The target, from a bacterial glutamine–fructose-6-phosphate aminotransferase: MNDRIAELSKIFTYAHNFIYLGRGYSYPVALEGALKLKEISYIHAEGYPAAEMKHGPIALIDAEMPVVVIATQNGLYEKVLSNIQEIKARKGKVIALLTKGDTIISKIADYSIELPETLECLDPLITTVPLQLLAYHIAVCKGMDVDQPRNLAKSVTVE

The starting design, a 64-residue minibinder: GPPHIKLSLNDLIEMLVQFAKRQFGISGPVTKDQIKVWFRSQGFKDPKFIDLYAREIKKYQDSQ

The site combines a strand edge with a helical surface. The binder's N-terminal segment pairs with the backbone of target S112 and E114, while its three helices cover a largely nonpolar stretch from target C121 to Y136. All structures and effects on binding described here are computed, not measured. Each trial is compared with the baseline, the best design up to that point.

What does F19M do in the binder's first helix?

The predicted effect is positive, and M19 enters the baseline. Phenylalanine lies against target Q132, L133 and Y136, whereas methionine meets V129 and L133. A flexible chain may fit this aliphatic patch better, enough to offset the loss of a salt bridge between binder R22 and target D147.

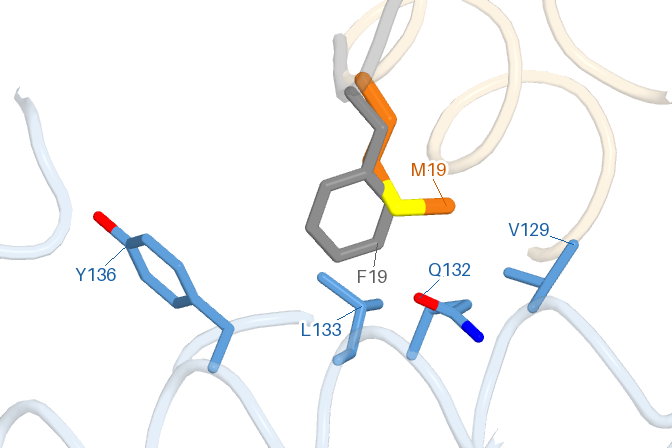
F19M, with the old side chain in gray, the new one in orange and target V129, Q132, L133 and Y136 in blue. These views use one predicted model apiece and draw its polar contacts as dashes; the description keeps to bonds found in a majority of the models.

How does M19Q+Q42L fare, across the first and second helices?

Predicted binding is far weaker, so the baseline stands. The model finds no reliable placement for the binder. The pair puts a polar amide where methionine meets target V129 and L133, and removes the group that hydrogen-bonds to target Q132. Either change could contribute.

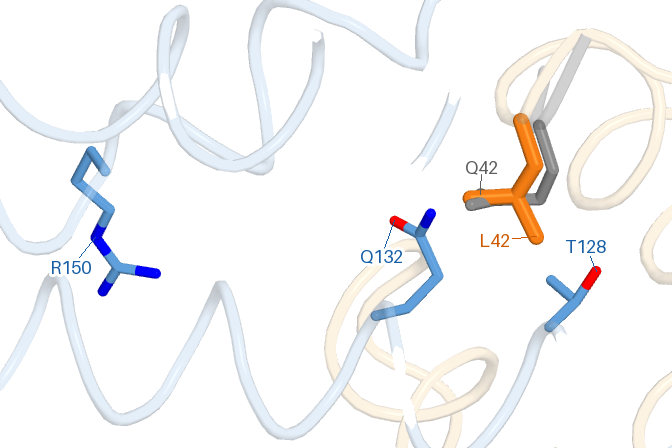
Q42L with target T128, Q132 and R150.

What about F44D, in the loop after the second helix?

It comes out behind in the prediction, and F44 stays. The ring rests on target P124 and T128, while aspartate finds no lasting partner. A short, charged group probably covers this surface poorly, and new contacts from binder W38, Q42 and F49 do not make up the difference.

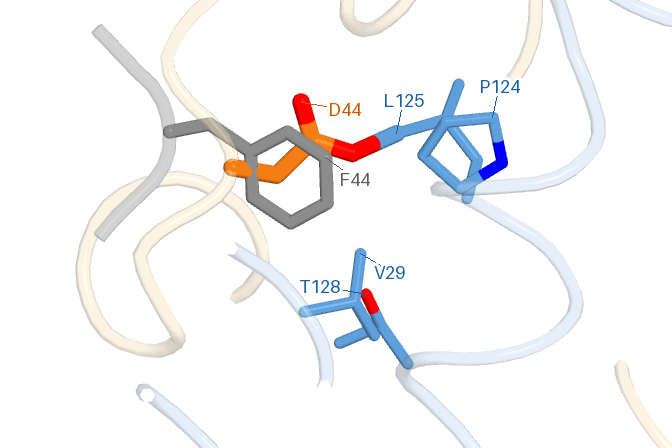
F44D with target V29, P124, L125 and T128.

What follows from W38F+Q42L in the second helix?

The pair is predicted to be damaging and is dropped. The smaller ring loses tryptophan's contact with target T128, and leucine touches target Q132 without glutamine's hydrogen bond. Binder M19 and I57 also part from target V129 and L125, respectively. This trial cannot separate the two substitutions.

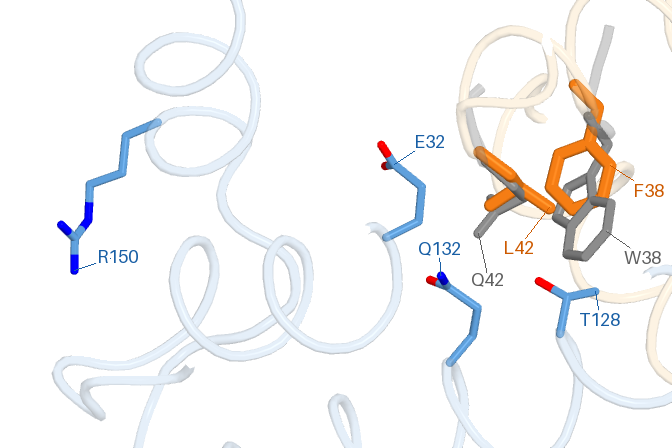
W38F+Q42L with target E32, T128, Q132 and R150.

Does L12I, in the first helix, make a difference?

Predicted binding is stronger, and I12 is carried forward. Isoleucine keeps leucine's contacts with target P116, I126 and V129 but gives up L115. Branching nearer the backbone may suit this nonpolar patch, though the contacts alone do not explain the gain.

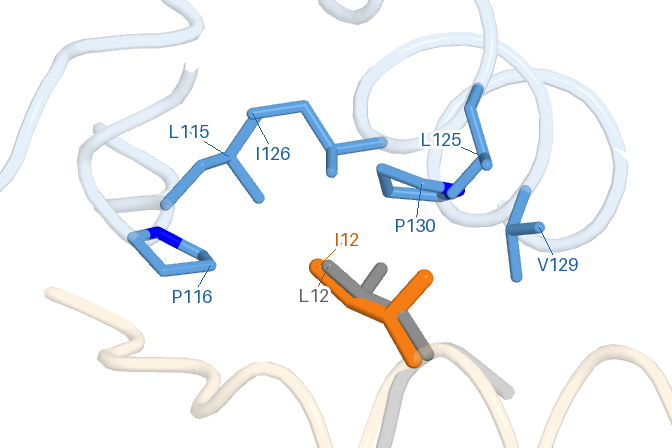
L12I with target L115, P116, I126 and V129.

And L16A, one turn along that helix?

The predicted effect is negative, so the baseline is unchanged. Alanine still touches target V129, but binder W38 loses target T128 and binder I57 loses target L125. With these neighbours, shortening the side chain seems to shift how the other helices sit.

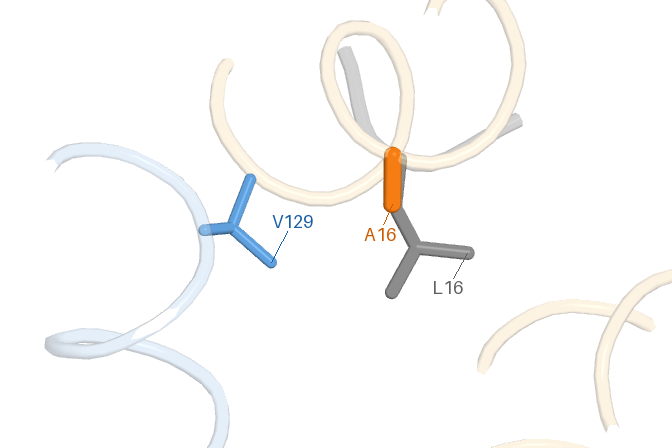
L16A beside target V129.

What happens with Y53L in the third helix?

It comes out far behind in the prediction and is discarded. Tyrosine hydrogen-bonds to the backbone of target C121 and lies against L122, P124 and L125. Leucine retains only L125, and binder L52 also leaves target L122. Both the broad ring and its hydroxyl probably matter here.

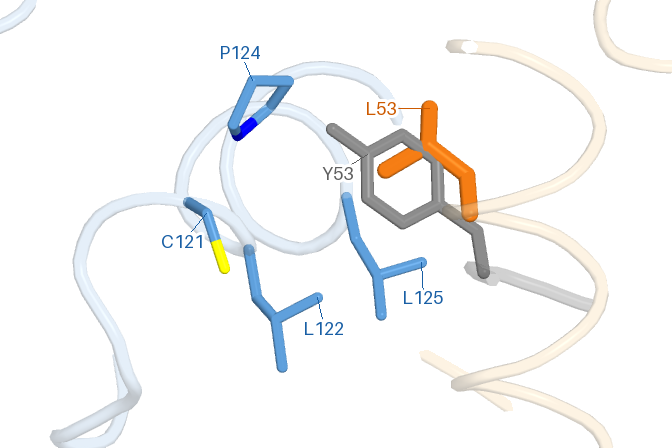
Y53L with target C121, L122, P124 and L125.

How does the design respond to F39M+I57M, in the second and third helices?

The predicted effect is strongly negative, and neither substitution is kept. Both original residues touch target L125, and neither methionine holds a target contact. Binder W38 also loses target T128, and binder Y53 its hydrogen bond to target C121. Two flexible chains together may loosen the packing that positions these helices.

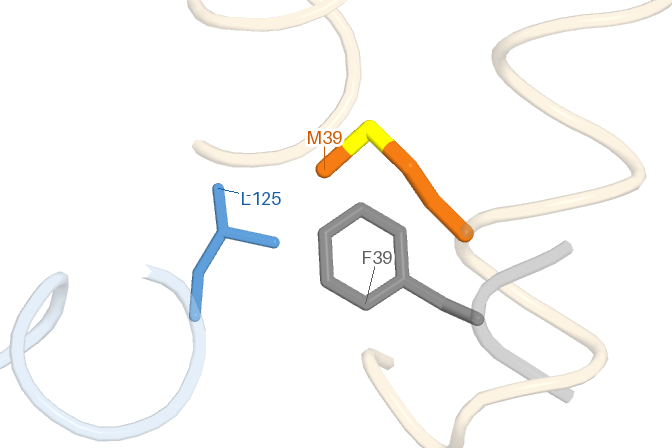
F39M beside target L125.

Where does F49Q, in the third helix, rank?

It comes out ahead in the prediction and joins the baseline. Phenylalanine only grazes target Y25 and C121, and glutamine only grazes target P124. Such faint contacts offer little explanation, although a polar group may be more comfortable at the rim of the interface.

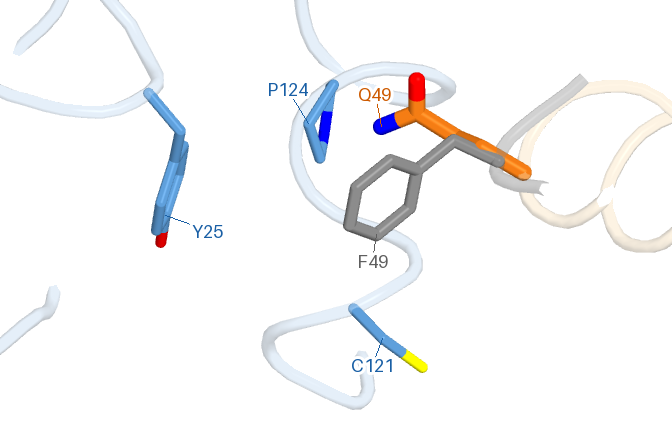
F49Q with target Y25, C121 and P124.

What does W38L do in the second helix?

Predicted binding is weaker, so W38 remains. Tryptophan reaches target T128 and V129, while leucine settles against neither. Among other shifts, binder Q42 loses its hydrogen bond to target Q132. As with phenylalanine earlier, the smaller side chain appears unable to span the gap.

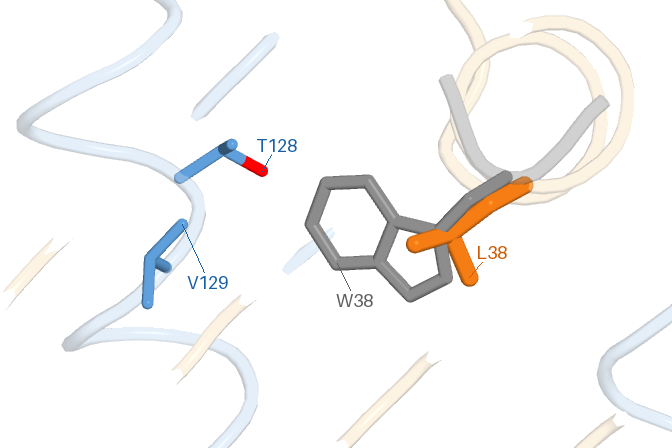
W38L with target T128 and V129.

What is the effect of L7H in the binder's strand?

It is predicted to be severely damaging and is set aside. Leucine sits against target I113 and L115 while its backbone pairs with target E114. With histidine, no trustworthy bound arrangement emerges, so the cause is uncertain. A polar ring plausibly fits badly among these hydrophobic side chains.

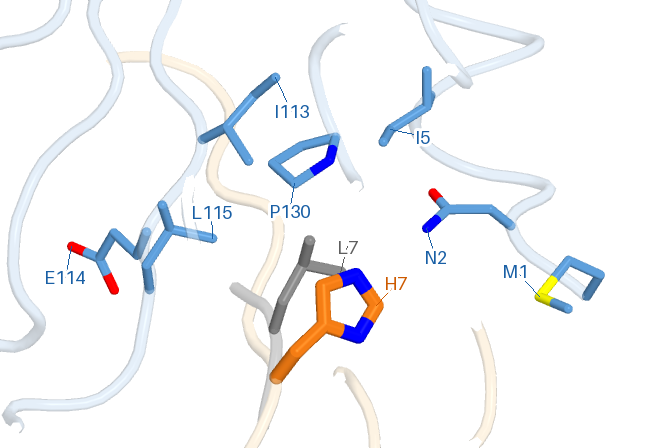
L7H with target M1, I113, E114, L115 and P130.

How about K6F+L9F, in the strand and first helix?

The pair is predicted to be tolerated, with no clear gain, and is not adopted. Like lysine, binder F6 lies against target E114, and it adds a backbone hydrogen bond to target R4. Binder F9 makes fuller contact with target P116 and I126 than leucine does. Extra contact evidently need not improve a prediction.

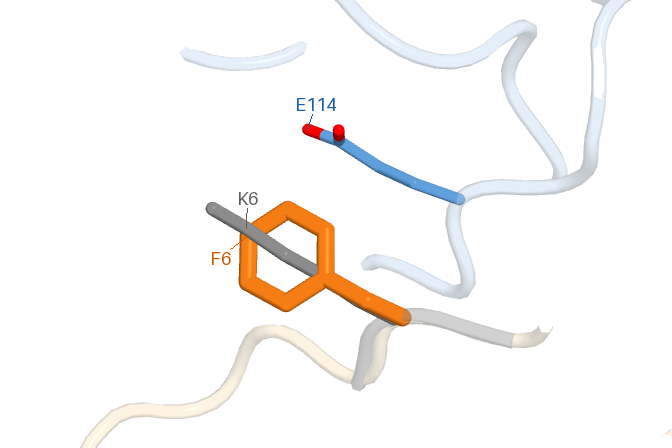
K6F beside target E114.

And K6P, at the same strand position?

Predicted binding is about the same, and K6 stays. Proline merely brushes target R4 and E114, and binder P3 loses target Y111. With the previous trial, this suggests that lysine's contact with target E114 contributes little.

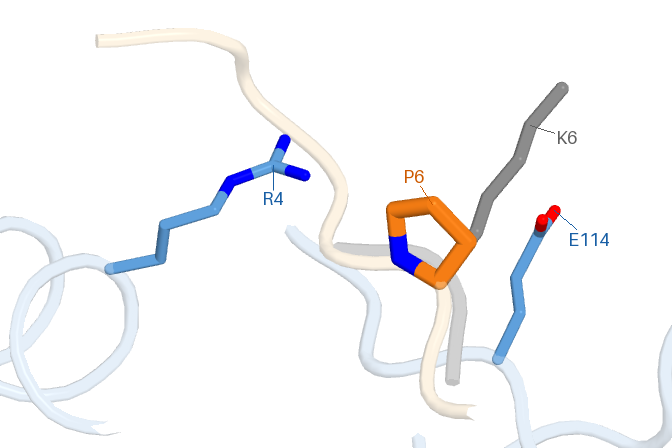
K6P with target R4 and E114.

What comes of S8V, in the loop between the strand and first helix?

The predicted effect is negative, and S8 is retained. Both residues only skim target P116, but the hydrogen bond from binder Q42 to target Q132 disappears. Serine often caps the start of a helix, which valine's side chain cannot do, so the cost may arise within the binder.

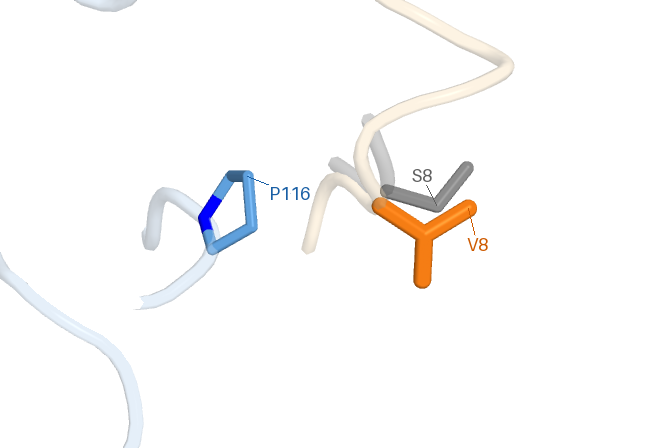
S8V beside target P116.

How does D11Y+R22F play out in the first helix?

It comes out behind in the prediction and is left out. Aspartate contacts target M1, whereas tyrosine only just reaches target L133. Phenylalanine loses arginine's contact with target Y136, and binder W38 loses target V129. Neither ring seems to find a snug fit, but their separate costs are unknown.

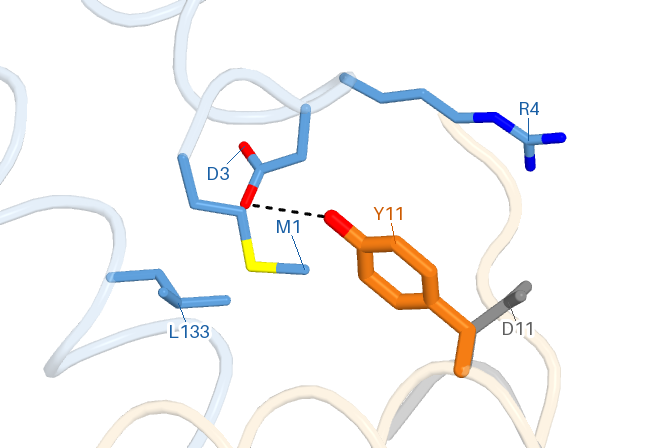
D11Y with target M1, D3, R4 and L133.

What does L16A+F39L do, across the first and second helices?

The pair is predicted to be advantageous and becomes part of the baseline. Contacts from binder position 16 to target V129 and from 39 to target L125 both become marginal, while binder L7 trades target L115 for P130. These changes do not readily explain the gain. Since L16A alone falls behind on an earlier baseline, its effect appears to depend on its surroundings, perhaps through repacking between the helices.

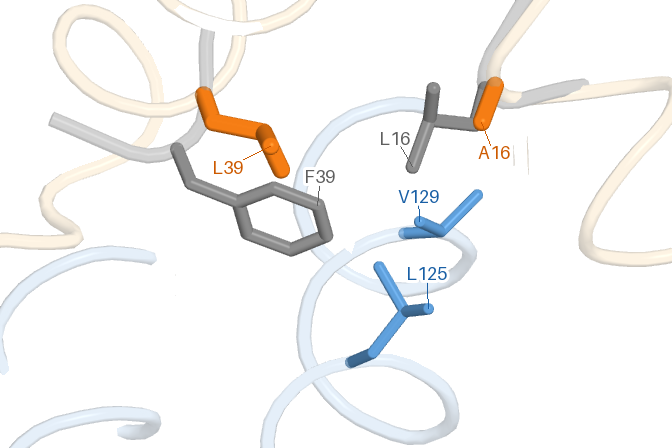
L16A+F39L with target L125 and V129.

Does R22M, in the first helix, change the picture?

The predicted effect is roughly neutral, and R22 stays. Methionine still leans on target Y136 but lacks arginine's hydrogen bond to it. That bond therefore looks dispensable, and a long, flexible chain may be enough.

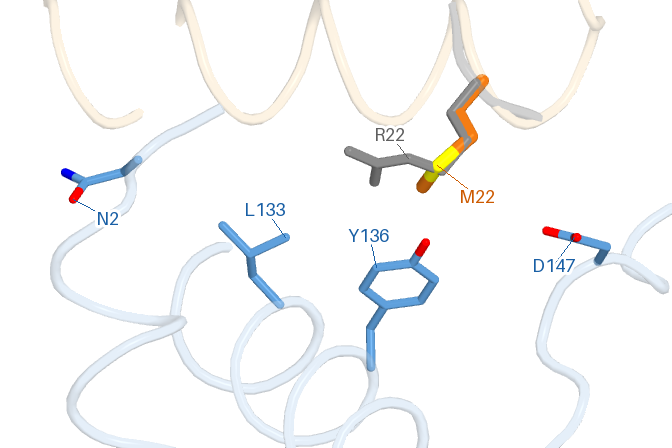
R22M with target N2, L133, Y136 and D147.

Which design ranks highest overall?

It carries L12I+L16A+F19M+F39L+F49Q and comes out far ahead of the start in the prediction, with a confidently modelled interface: GPPHIKLSLNDIIEMAVQMAKRQFGISGPVTKDQIKVWLRSQGFKDPKQIDLYAREIKKYQDSQ

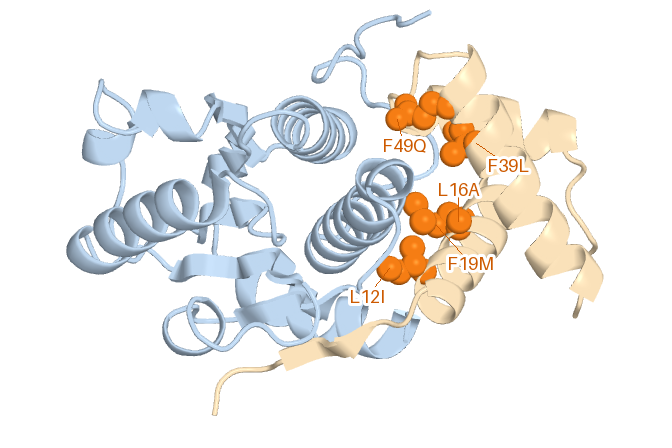
The final complex, with the target in pale blue, the binder in pale orange and the side chains that differ from the start as orange spheres.

What does this target want from a binder?

The predictions favor a strand paired with the backbone of target S112 and E114, with hydrophobic side chains at binder positions 5 and 7. In the first helix, they favor nonpolar I12, M15 and M19 over the patch formed by target I126, V129 and L133. They also favor aromatic residues further along: binder F44 against target P124 and T128, binder Y53 bonded to the backbone of target C121, and tryptophan at binder position 38, although it has no firm target contact in the final model.

Binder positions 6 and 22 allow some variation, 49 suits a polar glutamine, and A16 and L39 are supported only as a pair. Keeping binder Q42 against target Q132 is the cautious choice, as it is never changed alone. The predictions argue against histidine at binder position 7, valine at 8, aspartate at 44, leucine at 38 or 53, and methionine at both 39 and 57.